Designing a minibinder against a Lactococcus nucleotidyltransferase domain

The target is a nucleotidyltransferase domain-containing protein from Lactococcus. Its binding site spans helices, strands and loops, and mixes aromatic and charged side chains.

Target sequence: MSVLSMKEIVEKIRPIIKEYQIPEVWIFGSYARNEASENSDIDLVVNSSDIDDYAFLFDLEEKIEKVLNRSVDIIEEETLYNKRTPQRERFNTSVRNEMFKLI

Starting binder, 85 residues: MTYPEYWKALFRFKAALRALPPEEQEAALARMRRIRREARSRETFERLARESSGPFRAAIEAPGDGGDEDVREFRRMLDEILARQ

In silico complex, binder last:
């Protein structure tokens, strides 16, 4: 199994993202840093402002995992701008600095 | 606690776990994913929450939550489910 390209990731997740009516998606983590290996997780940020049922977001995560055949971890964009603790702020800042928009 | 509120608390808690040092994340995330995978109904969700409270809660009570509202909200939801009285 090889490292996925950004084009391949976008092509495979776009139908799902449209089905779930997610307006924006970013990627972060090892894929965004160009450090991914064949076993790397795919880390995504989604705009979830219109989501009322969070089981929906877990279902989205699972569907994307199946299409990409990789572990996927989704974080809400909103949480990257909420200051909670120094540890959380360092993580949030790191994600914001490296993430880039896929959709 | 309602079923939608549980899922929000769980999802937000997952986000808080990603900020932990990597060595602390693995066990916590694995447990959270198991609960998510197995909780397909209200009855199953309530049972799993009761059964996993002690060890799961102990793992996430490690020092350093430092006032993280997502962690406190998740713990509050677990306490409610477990009838902590």
């Amino acid at each position: 199994m090889s490292v996925l390209s950004m084009k391949e990731i976008v092509e495979k997740i776009r139908p799902i993202i449209k089905e779930y009516q997610i307006p924006e998606v970013w990627i972060f983590g090892s894929y965004a840093r160009n450090e991914a290996s064949e076993n790397s997780d795919i880390d995504l940020v989604v705009n979830s402002s219109d989501i009322d049922d969070y089981a929906f977001l877990f279902d989205l995560e699972e569907k994307i995992e199946k299409v990409l055949n990789r572990s996927v971890d989704i974080i809400e964009e909103e949480t990257l701008y909420n200051k909670r603790t120094p540890q959380r702020e360092r993580f949030n800042t790191s994600v914001r600095n490296e993430m880039f928009k896929l959709i | 606690m309602t079923y939608p509120e549980y899922w929000k608390a769980l999802f937000r808690f997952k986000a808080a776990l990603r900020a932990l040092p990597p060595e602390e994340q693995e066990a916590a995330l694995a447990r959270m994913r198991r609960i998510r995978r197995e909780a397909r109904s209200r009855e199953t969700f309530e049972r799993l929450a009761r059964e996993s409270s002690g060890p799961f809660r102990a793992a996430i009570e490690a020092p350093g939550d430092g006032g993280d509202e997502d962690v406190r909200e998740f713990r509050r939801m677990l306490d409610e489910i477990l009838a902590r009285q």

Every structure and binding outcome here is computed, not measured. Each mutant is compared with its parent, the best design so far, which it replaces only if it improves on it.

We begin with Phe11→Trp, in the binder's first helix. Phe11 packs against the target's Tyr54, Leu57, Phe58, Ile74 and Glu76. The mutant is predicted to bind about as avidly as the parent. Tryptophan keeps the same neighbors, so this largely hydrophobic patch seems to accept a bigger ring without rewarding it.

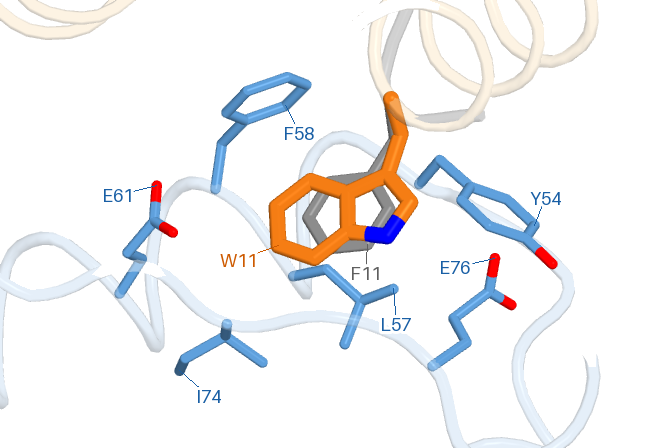
Phe11→Trp near target Tyr54, Leu57, Phe58 and Ile74, with the old side chain gray, the new one orange and target residues blue. Dashes in these pictures mark polar contacts in a single prediction; the discussion ignores those that don't recur across predictions.

Lys14→Gln alters the same helix. Lys14 lies against the target's Phe58, forms salt bridges with Glu61 and Asp73, and hydrogen-bonds to the backbone of Ile74. Predicted binding trails the parent's badly, and no reliable pose emerges. Neutral glutamine cannot form salt bridges, so the lost charge is a likely cause.

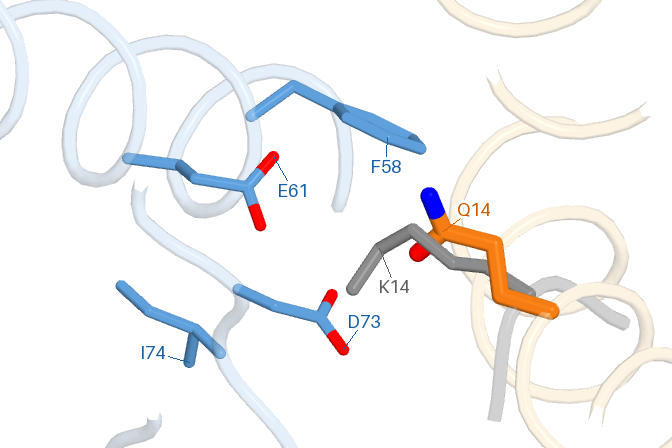
Lys14→Gln laid onto the parent's pose, with target Phe58, Glu61, Asp73 and Ile74.

Thr2→Ser changes a binder loop residue with no steady hold on the target. The model expects binding to fall sharply and cannot place the binder with confidence. The contacts do not explain this.

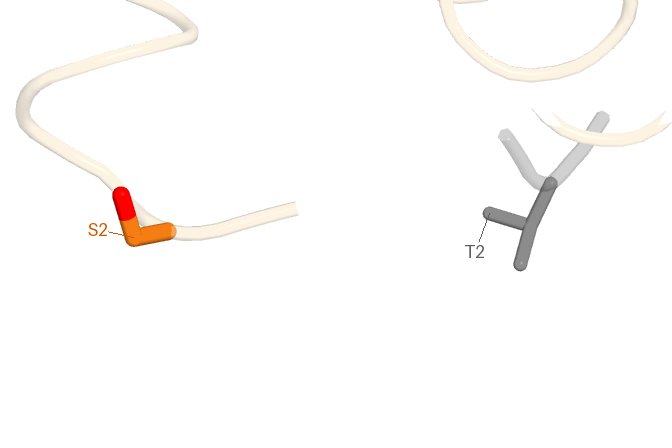
Thr2→Ser laid onto the parent's pose, with no target residue close enough to draw.

In Lys8→Gln/Asp68→Ser, the binder's Lys8 rests on target Tyr54, while its loop residue Asp68 touches Arg84 and pairs with Arg88. This mutant is expected to bind far less avidly, with no dependable pose. Losing the salt bridge may matter, but the two substitutions cannot be separated.

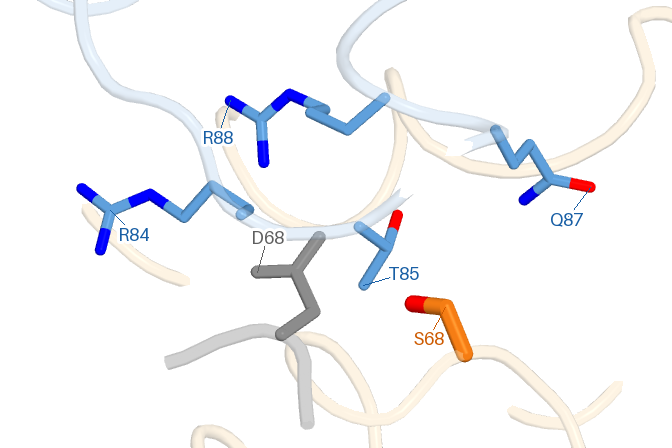
Asp68→Ser laid onto the parent's pose, with target Arg84, Thr85, Gln87 and Arg88.

Met32→Phe lies in the binder's second helix, where methionine packs against target Phe58. Predicted binding surpasses the parent's, and the mutant becomes the new parent. Phenylalanine keeps that contact, perhaps fitting better in this background, while binder Glu69 loses touch with target Arg84.

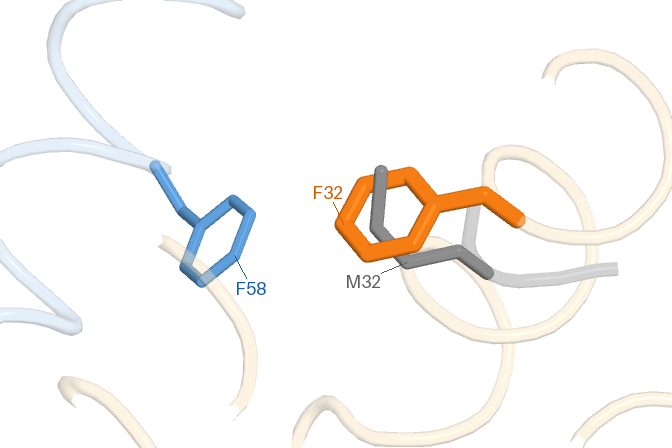
Met32→Phe beside target Phe58.

Glu24→Asp/Pro63→Gln changes the binder's second and third helices, at positions without steady target contacts. The model expects binding to rise greatly, and both substitutions are carried forward. Asp24 still makes no lasting contact, and Gln63 only grazes target Gln87. Binder Asp68 gains contact with Arg84, while Ala19 loses a backbone hydrogen bond to Gln87 and Arg40 a salt bridge to Glu62. These shifts hardly explain the gain. Replacing proline might steady the helix, but neither substitution is tested alone.

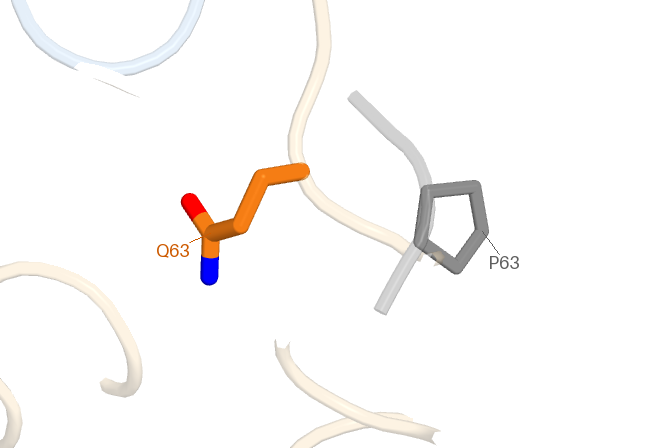
Pro63→Gln, with no target residue close enough to draw.

Arg36→Glu reverses a charge in the second helix. Arg36 packs on target Phe58 and forms salt bridges with Glu61, Glu62 and Glu65. The mutant is predicted to bind less avidly than the parent. Glutamate still reaches Phe58 but loses the bridges and sits near Glu61, so this acidic cluster probably repels it.

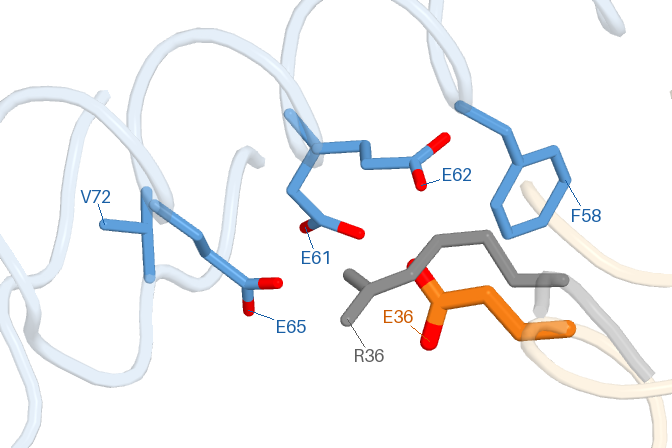
Arg36→Glu with target Phe58, Glu61, Glu62 and Glu65.

Leu29→Met, in the same helix, replaces a residue with no regular target partner. Predicted binding resembles the parent's. Methionine merely brushes target Asp73, apparently too lightly to matter.

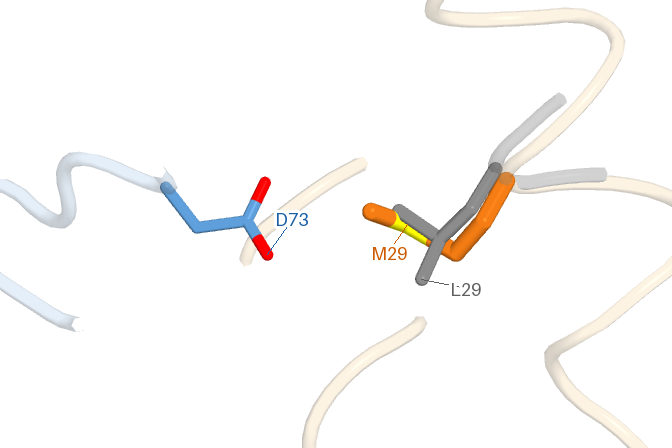
Leu29→Met near target Asp73.

Phe32→Met restores the binder's original residue where phenylalanine now packs on target Phe58. The model expects binding to rise, and this mutant becomes the parent. Methionine makes the same contact. Each direction of this swap has now been favored, so the preference may depend on the intervening changes at 24 and 63, or reflect variation in the predictions.

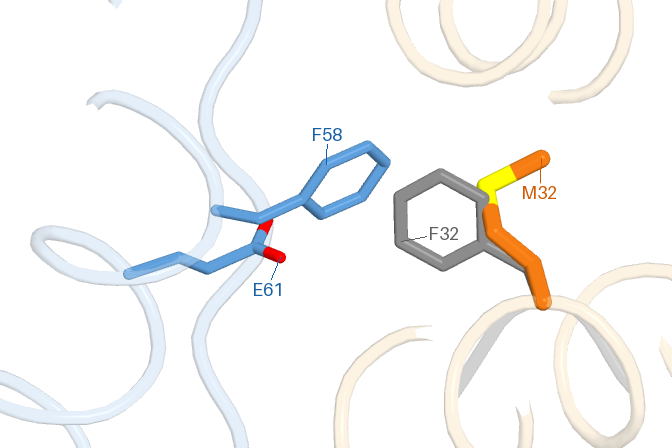
Phe32→Met with target Phe58 and Glu61.

Arg12→Leu takes us back to the first helix. Arg12 hydrogen-bonds to target Tyr54, touches Thr79 and forms salt bridges with Glu76 and Glu78. The mutant is expected to bind about as avidly as the parent. Leucine retains only packing on Tyr54, while binder Ala16 gains contact with target Arg88. Either the bridges contribute little or nonpolar packing compensates.

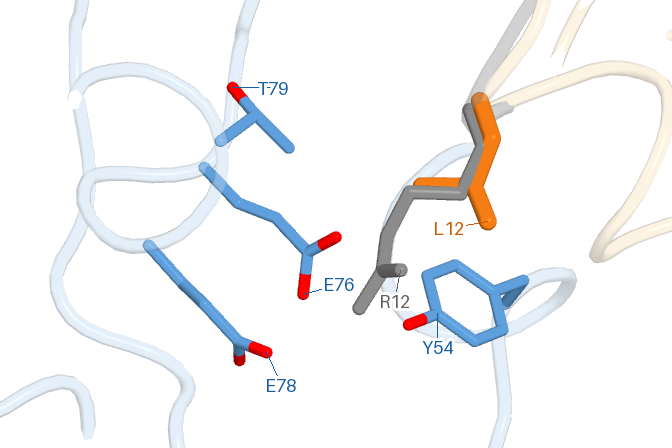
Arg12→Leu with target Tyr54, Glu76, Glu78 and Thr79.

Ser41→Asp affects a binder loop residue with no stable target contact. Computed binding stays close to the parent's. Aspartate finds no partner either, which probably makes its charge unimportant.

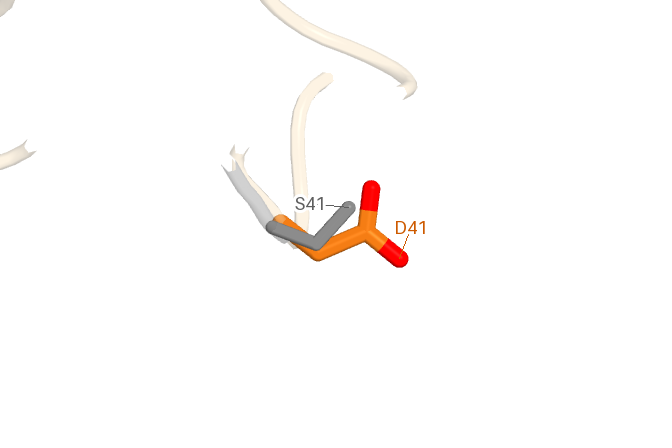
Ser41→Asp, with no target residue close enough to draw.

Ala62→Asp sits in the third helix, where alanine does not steadily engage the target. The model expects binding to hold. Aspartate only skims target Gln87, and seems too peripheral to help.

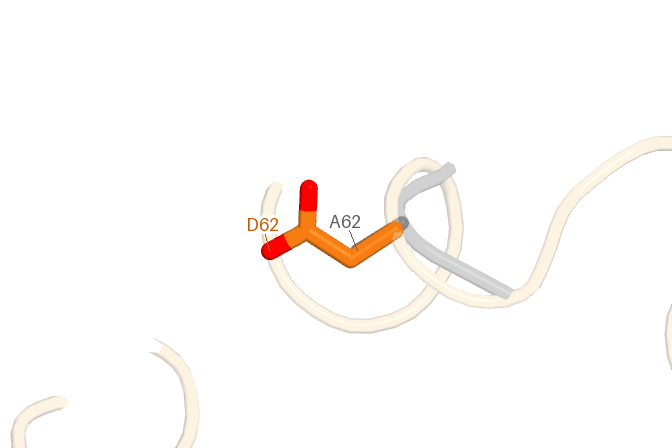
Ala62→Asp, with no target residue close enough to draw.

Leu10→Glu/Phe11→Leu changes neighbors in the first helix. Leu10 packs on target Phe58, and Phe11 on the patch from our first mutant. This binder is predicted to bind far less avidly than the parent. Glu10 still touches Phe58, but Leu11 no longer reaches Leu57 or Ile74, and binder Met32 leaves Phe58. New contacts from binder Lys14, Ala15 and Ala16 do not make up the difference. A charge against an aromatic ring, a less well filled patch, or both could be responsible.

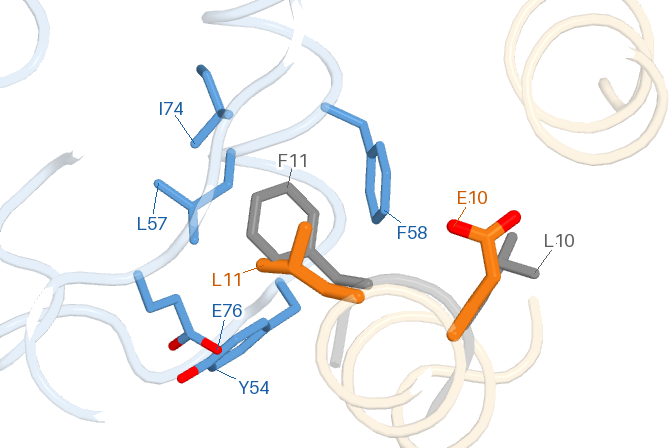
Leu10→Glu/Phe11→Leu with target Tyr54, Leu57, Phe58, Ile74 and Glu76.

Leu10→Phe changes that leucine against target Phe58 on its own. Predicted binding trails the parent's. Phe10 keeps the contact and binder Lys14 gains one with Phe58, but Met32 again loses its own. The larger ring may disturb the shared packing around Phe58.

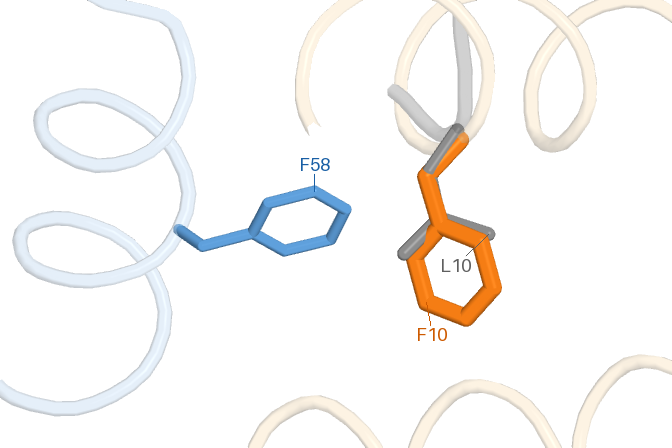
Leu10→Phe beside target Phe58.

Glu69→Gln removes a charge from the fourth helix, at a position with no steady target contact in this parent. The model expects binding to stay about level. Glutamine makes only a glancing contact with target Arg84, suggesting that this charge is dispensable.

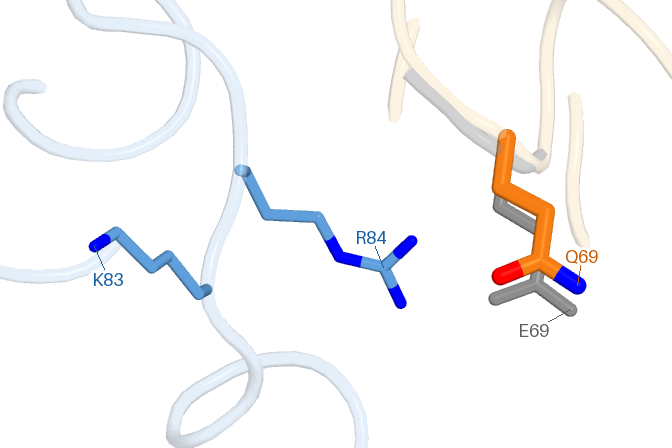
Glu69→Gln near target Lys83 and Arg84.

In Leu10→Ile/Lys14→Leu, the parent's Leu10 rests on target Phe58, while Lys14 pairs with Glu61 and hydrogen-bonds to the Ile74 backbone. The mutant is predicted to bind far less avidly. The pose changes: Ile10 has no steady contact, and Leu14 lies against Tyr54, Ala55 and Phe58. As with Lys14→Gln, losing the charge may unseat the helix, although isoleucine could share the blame.

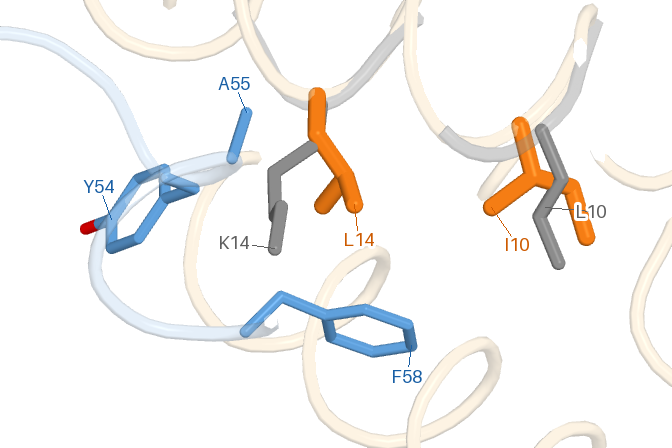
Leu10→Ile/Lys14→Leu with the parent laid onto the new pose, beside target Tyr54, Ala55 and Phe58.

The best design overall is the starting binder with Glu24→Asp/Pro63→Gln, position 32 having returned to methionine. Its modelled interface is confident, and its predicted binding is far better than at the start.

Final sequence: MTYPEYWKALFRFKAALRALPPEDQEAALARMRRIRREARSRETFERLARESSGPFRAAIEAQGDGGDEDVREFRRMLDEILARQ

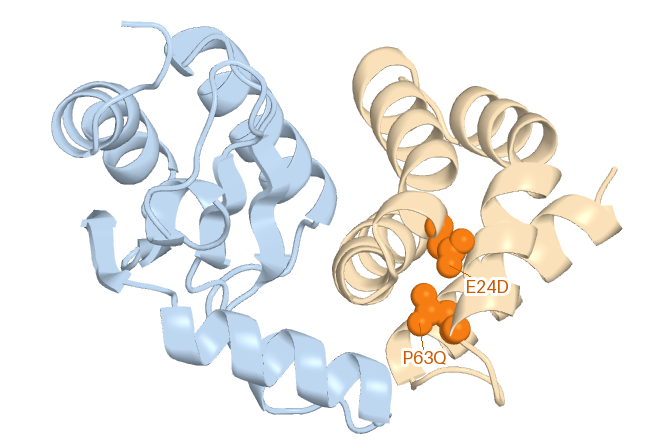
The final complex, with the target pale blue, the binder pale orange and side chains that differ from the start as orange spheres.

The predictions favor a hydrophobic center around the target's Tyr54, Leu57, Phe58 and Ile74. On the binder, that means Trp7 (never varied), leucine at 10, an aromatic ring at 11, and methionine or phenylalanine at 32, with methionine preferred in the final background.

Beside that center, they favor positive charges facing the target's acids: Lys14 toward Glu61 and Arg36 toward Glu61 and Glu65. Binder Arg18 and Arg33 also pair with target Asp73, and Asp68 and Asp70 with Arg88, though none is tested singly. Binder positions 12, 29, 41, 62 and 69 tolerate the substitutions tried.

The predictions favor keeping Asp24 and Gln63 together, and Thr2 as well, although contacts explain neither preference. They argue against neutralizing Lys14, placing an acid at 36, putting phenylalanine at 10, or combining a charge at 10 with a smaller side chain at 11.